Mutations in a helical minibinder against terminase

Terminase target sequence: MAKKKELTRDERILKEERRLKKIYKDIDKDKIGIVEGLIQRAAYMRVTLEDWERDIMENGHIEMFTQSEKTAPYERERPVARLYNTMNKNYQSIINQLSSLLPKDTGGGEDDGFDKFVSAR

Starting binder sequence: SLKALLEEFFGMPLTPEMLERLLERTEVLRAEVKARAERIHQALKEEAERFGASPESLAQLQRQFDERMRHINRRYDRFARKARRLQRALRAAQ

In silico complex, binder last:
Amino acid sequence: MAKKKELTRDERILKEERRLKKIYKDIDKDKIGIVEGLIQRAAYMRVTLEDWERDIMENGHIEMFTQSEKTAPYERERPVARLYNTMNKNYQSIINQLSSLLPKDTGGGEDDGFDKFVSAR
Amino acid sequence: SLKALLEEFFGMPLTPEMLERLLERTEVLRAEVKARAERIHQALKEEAERFGASPESLAQLQRQFDERMRHINRRYDRFARKARRLQRALRAAQ
Repeated sequence: MAKKKELTRDERILKEERRLKKIYKDIDKDKIGIVEGLIQRAAYMRVTLEDWERDIMENGHIEMFTQSEKTAPYERERPVARLYNTMNKNYQSIINQLSSLLPKDTGGGEDDGFDKFVSAR
Repeated sequence: SLKALLEEFFGMPLTPEMLERLLERTEVLRAEVKARAERIHQALKEEAERFGASPESLAQLQRQFDERMRHINRRYDRFARKARRLQRALRAAQ
């Protein structure tokens, strides 16, 4: 049986970026820069969240921490658990921003015809 | 004027029948734009739900989508009104 290929982190980010770009390919021309920036951030955040989820699933939310050789270990929240929650909040904000940029009219931006047709005609 | 722009676009004088077909086409386009917006909204909702979006976040996504649908309808309705006015004027002149 042929072994499937695993994507690198960078490849996963590019794949997600391409997927989102396809969804927004007909966006208004004056919004292209904003959308592309949001897509780049969203792609990075999604892949990061996936990786941190896997880490948390495998290793839990809690670790035993020893501050010095002279003190007993104690439980503390792993940093990845806090970072995951913060990143997820920011990711949801990016999703909402992308939602606010849904196309308003036929074909969106450049020379699709409808917006010019209706506005100029 | 809308008449002049449409005549340039079609390369011939406008008739009421041409405007009727244009109006039919714009309704097809309206449905297509709305369907695309619906697909994008569903994709974003699935992304949000994948990572446990709060009910408040999902409600905001829905409000943004609903406002988008109203905006699309207003824009197409405005065009349809302009086209119908022109159509009536053409019929009166013939």

The site was a helical surface of the target, with a hydrophobic patch (Ile23, Tyr24, Ile95, Leu98) beside a charged cluster (Glu16, Arg19, Arg46, Glu53), together with an acidic loop leading to Phe114 and Phe117. The 94-residue binder met it mainly through its second and third helices. All structures and outcomes were computed rather than measured, each effect coming from a comparison of predicted interfaces.

The first mutant changed binder serine 54 to glutamate, at a loop position with no steady target contact. It was favored by the calculation over the start and became the current lead. Glu54 made no steady contact either, so the contacts did not explain the gain.

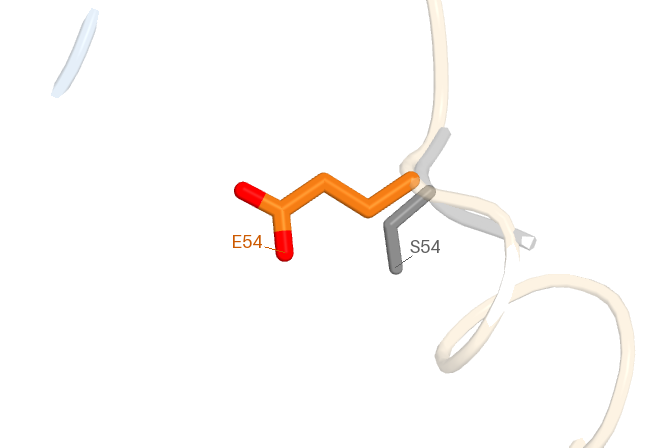
Serine 54 to glutamate, with the old side chain gray and the new one orange; target residues, blue elsewhere, are too distant to be drawn. In every panel, a dashed line is a polar contact in that particular model; the text follows the consensus of the predictions, so the two can differ.

The next mutant combined arginine 50 to lysine with arginine 75 to phenylalanine. In helix 2, Arg50 had formed a salt bridge with target Glu53, close to target Arg46, while Arg75 in helix 3 had no steady partner. The pair was predicted to be damaging and was dropped. Lys50 lay against target Arg46 and Glu50 without the salt bridge, and Phe75 touched target Val118. Losing the bridge while keeping the repulsion from Arg46 was a plausible cost, though neither mutation was tested alone.

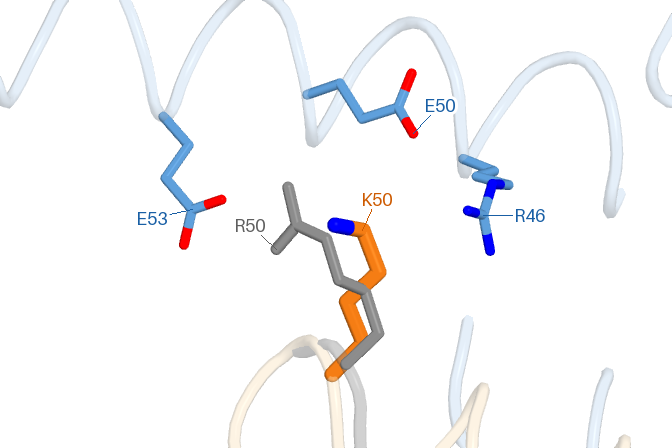
Arginine 50 to lysine, with target Arg46, Glu50 and Glu53.

Leucine 29 to alanine was paired with glutamine 64 to tyrosine. Leu29 in helix 2 had no steady contact; Gln64 in helix 3 had hydrogen-bonded to target Ser99 and touched Ser100. The mutant was predicted to be tolerated, without gain, and the lead stayed. Ala29 grazed target Thr106, and Tyr64 rested on both serines without the hydrogen bond, its ring perhaps making up for that loss.

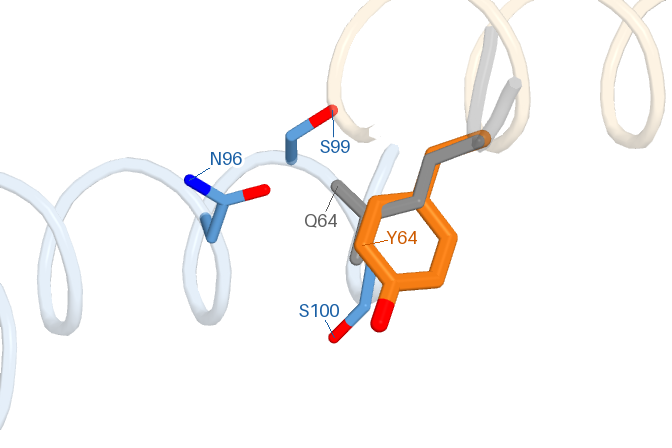
Glutamine 64 to tyrosine, with target Asn96, Ser99 and Ser100.

Two side chains were then shortened together, glutamate 47 to aspartate and glutamine 64 to asparagine. Glu47 in helix 2 had formed salt bridges with target Arg19 and Arg46, hydrogen-bonded to Tyr91 and touched Ile95, near the like charge of Glu16. Gln64 had contacted target Ser99 and Ser100. The calculation strongly favored this mutant, which became the current lead. Asp47 kept both salt bridges, still near Glu16, but left Tyr91 and Ile95. Asn64 kept the serine contacts and added a hydrogen bond to the backbone of target Asn96. Shorter side chains may have held these polar contacts with less loss of freedom, but the credit could not be divided.

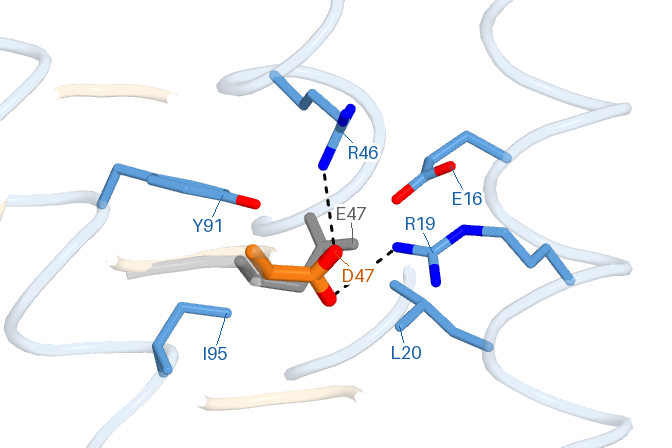
Glutamate 47 to aspartate, with target Glu16, Arg19, Leu20, Arg46, Tyr91 and Ile95.

Phenylalanine 10 to aspartate, in a binder loop, came with arginine 21 to glutamate in helix 2. Neither original residue had a steady target contact. The calculation was indifferent, and neither mutation was kept. Asp10 only brushed target Phe117 and Arg121, and Glu21 found no partner. A salt bridge appeared between binder Lys3 and target Asp111, with no net benefit.

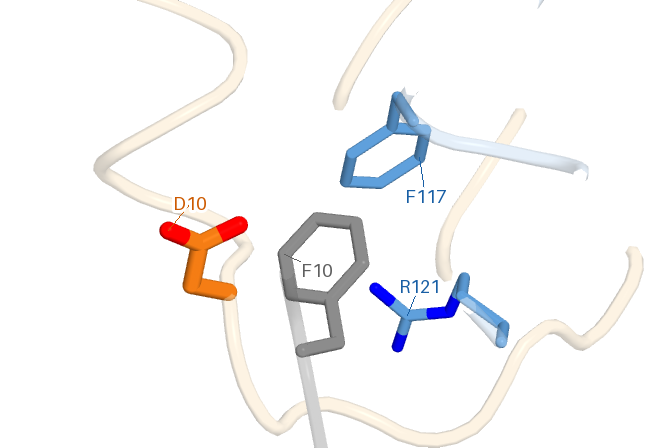
Phenylalanine 10 to aspartate, with the old binder laid onto the new pose beside target Phe117 and Arg121.

Alanine 48 to leucine enlarged a helix 2 residue that had made a backbone hydrogen bond with target Gln92. The mutation was predicted to be neutral, leaving the lead unchanged. Leu48 packed against target Gln92 and Ile95, and the binder shifted. Binder Ile40, Leu44 and Leu61 lost contact with target Tyr24, Leu98 and Ile95, respectively, which may have offset the new packing.

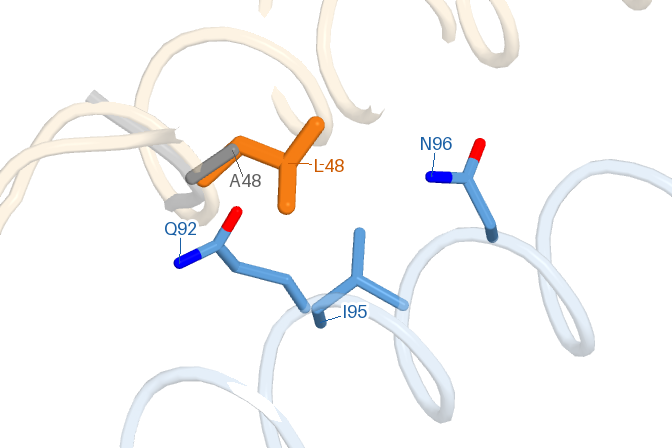
Alanine 48 to leucine, with target Gln92, Ile95 and Asn96.

Leucine 44 to arginine altered a helix 2 residue that had rested on target Ile95, Leu98 and Ser99. It was strongly disfavored by the calculation and discarded. The binder could no longer be placed reliably, so no new contacts could be read. The likely problem was a long, charged side chain in a largely hydrophobic patch.

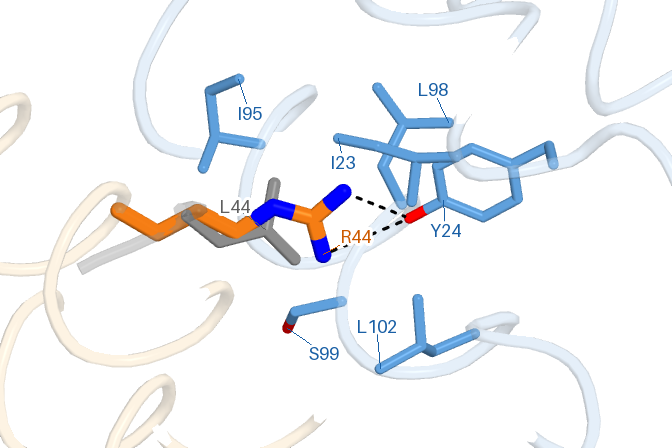
Leucine 44 to arginine, with target Ile23, Tyr24, Ile95, Leu98, Ser99 and Leu102.

In helix 3, asparagine 64 to leucine was combined with arginine 68 to isoleucine. Asn64 had hydrogen-bonded to target Ser99 and the Asn96 backbone, and Arg68 had leaned on target Leu102. The calculation disfavored the pair, and the lead stood. Leu64 touched Asn96 and Ser99 but could not hydrogen-bond through its side chain, while Ile68 touched target Leu102 and Lys104. Binder Gln60 and Leu61 also lost their packing against Asn96. The missing hydrogen bonds were a possible cause, although Ile68 could have contributed.

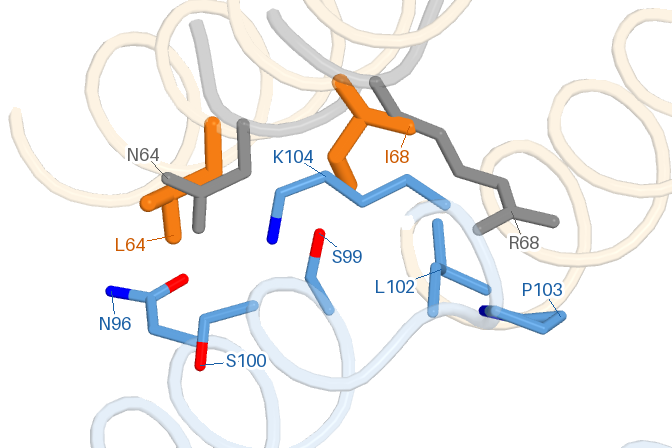
Arginine 68 to isoleucine and asparagine 64 to leucine, with target Asn96, Ser99, Ser100, Leu102, Pro103 and Lys104.

Another mutant joined alanine 48 to leucine with arginine 68 to glutamate. Ala48 had its backbone hydrogen bond with target Gln92, and Arg68 its contact with target Leu102. This combination was predicted to be advantageous and became the current lead. Leu48 again met target Gln92 and Ile95, and Glu68 stayed on Leu102. The pose shifted, bringing binder Leu2 against target Asp112 and binder Lys3 into a salt bridge with target Asp111. Since Leu48 alone had been neutral, the gain pointed to Glu68, by itself or in concert with Leu48. Its unchanged contact did not reveal why.

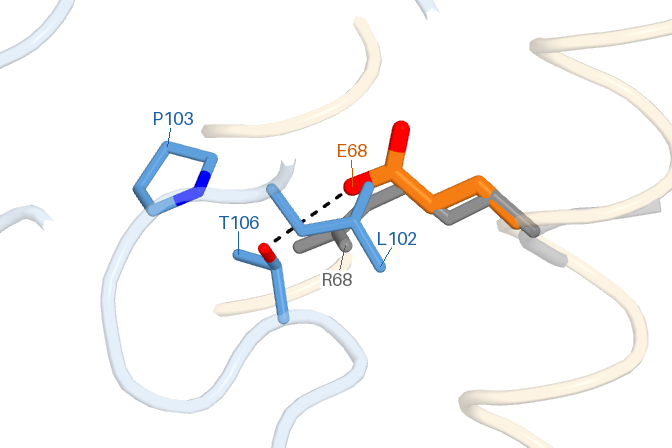
Arginine 68 to glutamate, with target Leu102, Pro103 and Thr106.

Aspartate 47 to lysine was tried with serine 57 to glutamine. Asp47 had bridged target Arg19 and Arg46, while Ser57 in helix 3 had hydrogen bonds with target Gln92 and, through backbone, Asn96. The mutant was predicted to be severely damaging and was set aside. No dependable binding pose emerged. A positive charge facing two arginines was the likeliest cause, though the larger residue at 57 may have added to it.

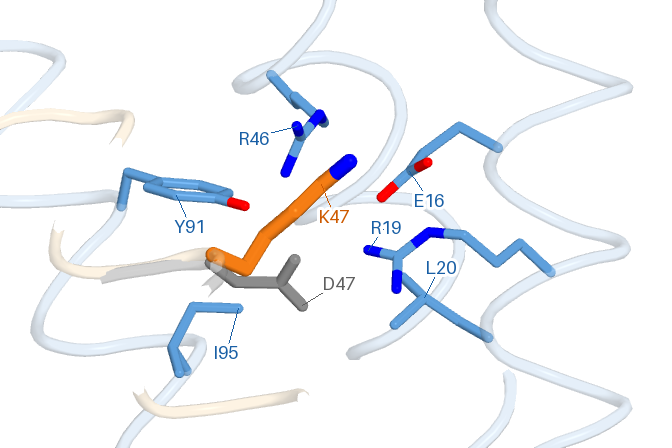
Aspartate 47 to lysine, laid onto the earlier design's pose, with target Glu16, Arg19, Leu20, Arg46, Tyr91 and Ile95.

Serine 1 to asparagine accompanied leucine 44 to threonine. Ser1, at the binder's tip, had grazed target Asp105, and Leu44 had packed against target Ile95 and Ser99. The mutant was disfavored by the calculation and not kept. Asn1 had no steady contact. Thr44 stayed on Ser99 and hydrogen-bonded to target Tyr24 but lost Ile95, and the binder shifted, losing its Leu2 contact with target Asp112 and its Lys3 contacts with Asp111. Threonine was probably too short to replace leucine, although its effect was not isolated.

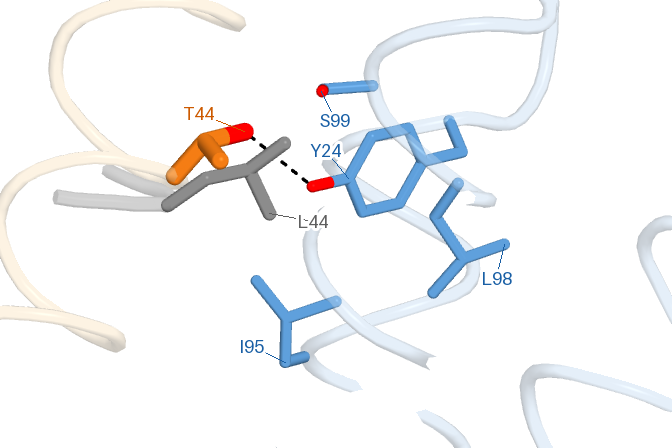
Leucine 44 to threonine, with target Tyr24, Ile95, Leu98 and Ser99.

Arginine 75 to tyrosine followed. In the current lead, Arg75 had hydrogen-bonded to the backbone of target Gly109 and Asp111 and touched Asp112. The exchange was predicted to be tolerated but no better, so arginine stayed. Tyr75 kept only the Asp112 contact, suggesting that those hydrogen bonds to the glycine-rich loop added little.

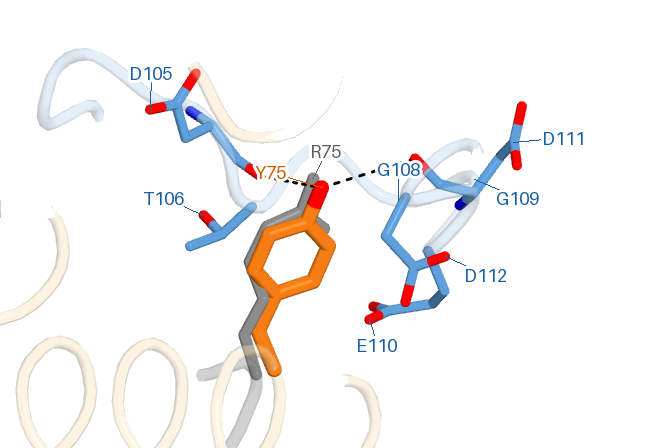
Arginine 75 to tyrosine, with target Asp105, Thr106 and Gly108 through Asp112.

Serine 57 to threonine added a methyl group to a residue that had packed against target Gln92 and shared hydrogen bonds with it and Asn96. The calculation disfavored it, and serine was retained. Thr57 kept both hydrogen bonds but lost the packing, and the pose shifted, breaking the bridge from binder Lys3 to target Asp111. There may have been too little room for a branched side chain.

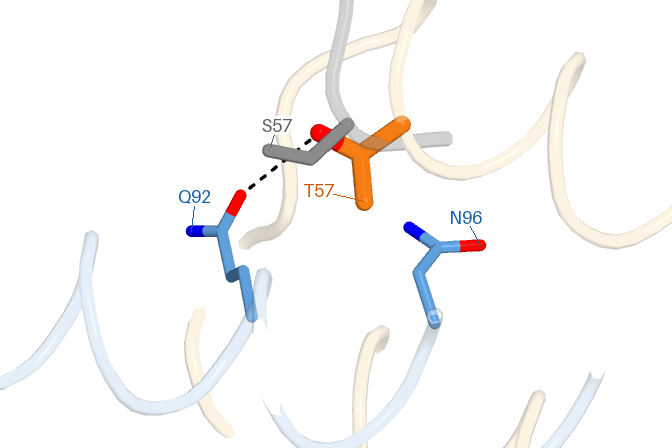
Serine 57 to threonine, with target Gln92 and Asn96.

Arginine 36 to lysine was paired with glutamate 54 to aspartate. Arg36 in helix 2 had hydrogen-bonded to the backbone of target Lys25 and touched Pro103. Glu54 by now had a salt bridge with target Lys89 and a backbone hydrogen bond with Gln92. The calculation favored neither version, and the lead was retained. Lys36 traded the old contacts for a salt bridge with target Asp26, while Asp54 kept only the backbone bond. One bridge gained may have balanced one lost.

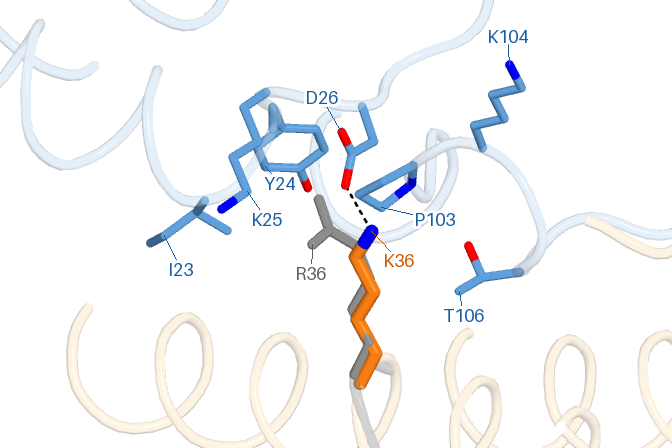
Arginine 36 to lysine, with target Ile23 through Asp26, Pro103, Lys104 and Thr106.

Phenylalanine 79 to tyrosine modified a helix 3 ring that had lain against target Asp112 and Phe114. It was predicted to be neutral and was not adopted. Tyr79 kept both contacts, and its hydroxyl apparently added nothing.

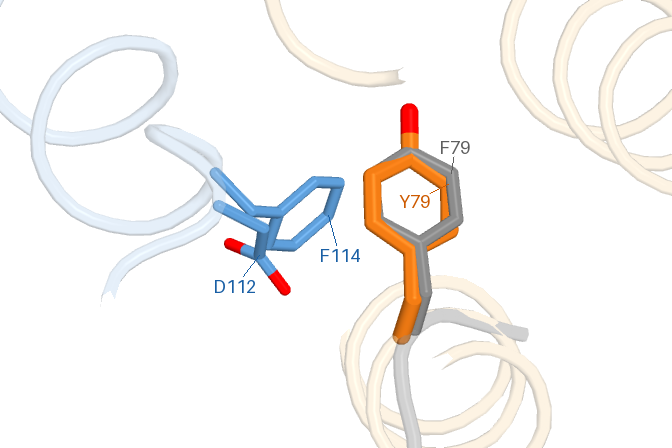
Phenylalanine 79 to tyrosine, with target Asp112 and Phe114.

Leucine 44 to valine shortened the side chain resting on target Ile95 and Ser99. This was predicted to be damaging, so leucine remained. Like threonine, Val44 contacted target Tyr24 and Ser99 but not Ile95. Hydrophobic character alone seemed insufficient without leucine's reach and shape.

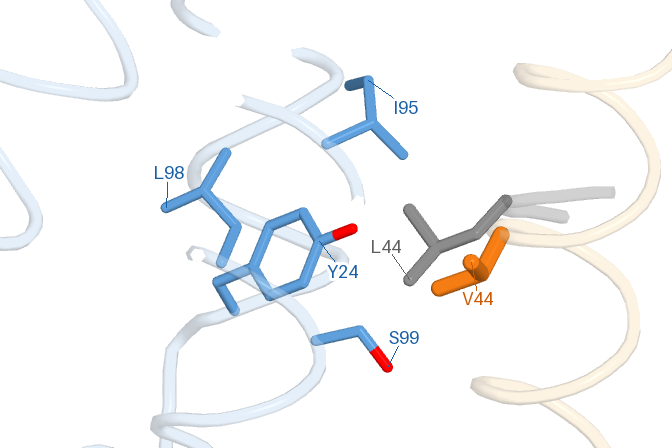
Leucine 44 to valine, with target Tyr24, Ile95, Leu98 and Ser99.

Phenylalanine 51 to asparagine replaced a ring at the end of helix 2 that had covered target Arg46, Leu49, Glu50 and Tyr91; the residue also had a backbone hydrogen bond with Asn88. The calculation strongly disfavored the mutant, and it was dropped. Asn51 kept that bond and gained others to target Glu53 and Tyr84, but the packing vanished and the binder shifted. The new hydrogen bonds apparently could not replace a broad aromatic surface.

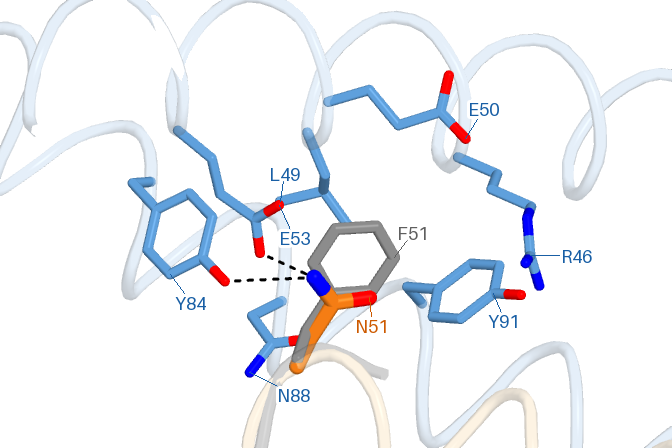
Phenylalanine 51 to asparagine, with target Arg46, Leu49, Glu50, Glu53, Tyr84, Asn88 and Tyr91.

Alanine 53 to serine changed a binder loop residue that had sat against target Gln92. It was predicted to be tolerated, with no advantage, and the lead stood. Ser53 only skimmed Gln92, suggesting that this contact was a minor one.

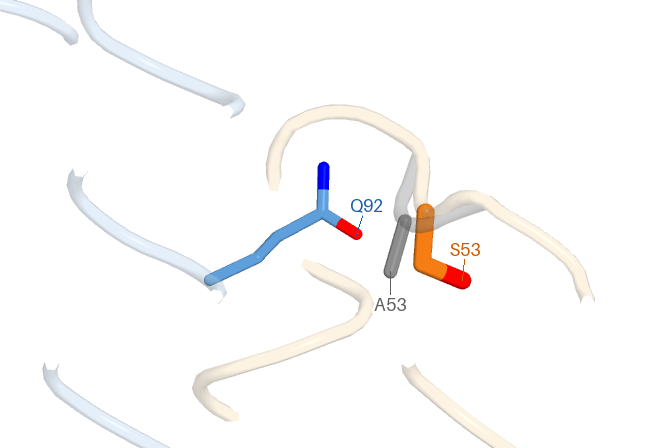
Alanine 53 to serine, with target Gln92.

The best design overall carried glutamate 47 to aspartate, alanine 48 to leucine, serine 54 to glutamate, glutamine 64 to asparagine and arginine 68 to glutamate. It was strongly favored by the calculation over the start, and its interface was predicted with confidence.

Final binder sequence: SLKALLEEFFGMPLTPEMLERLLERTEVLRAEVKARAERIHQALKEDLERFGAEPESLAQLQRNFDEEMRHINRRYDRFARKARRLQRALRAAQ

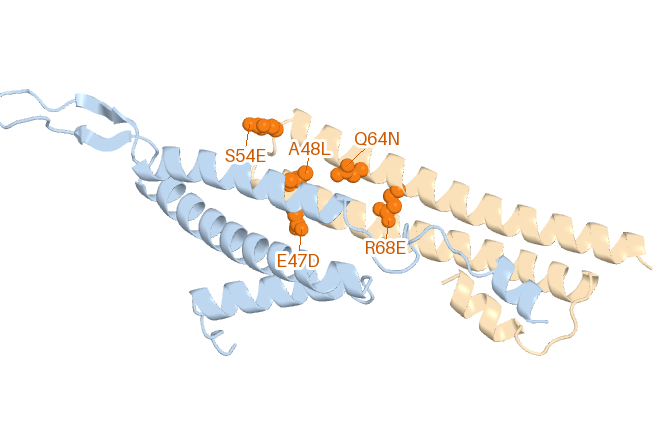
The final complex, with the target pale blue, the binder pale orange and the side chains that differ from the start as orange spheres.

For this target, the predictions favored a binder anchored by three positions on helix 2: a leucine at 44 reaching target Ile95, an acidic residue at 47 between target Arg19 and Arg46, and an aromatic ring at 51 against target Leu49 and Tyr91. On helix 3 they favored small polar side chains, with Ser57 and Asn64 hydrogen-bonding along target Gln92, Asn96 and Ser99. Binder Asp47 and Asn64 were favored as a pair, Glu68 in the company of Leu48, and Glu54 on its own. Binder positions 53, 75 and 79 tolerated the single mutations tried there.

The predictions argued against a charged or shorter residue at binder position 44, a small polar one at 51 and branching at 57. Less certainly, because the evidence came from double mutants, they also argued against a positive charge at 47, losing the salt bridge from binder Arg50 to target Glu53, and making 64 and 68 hydrophobic together.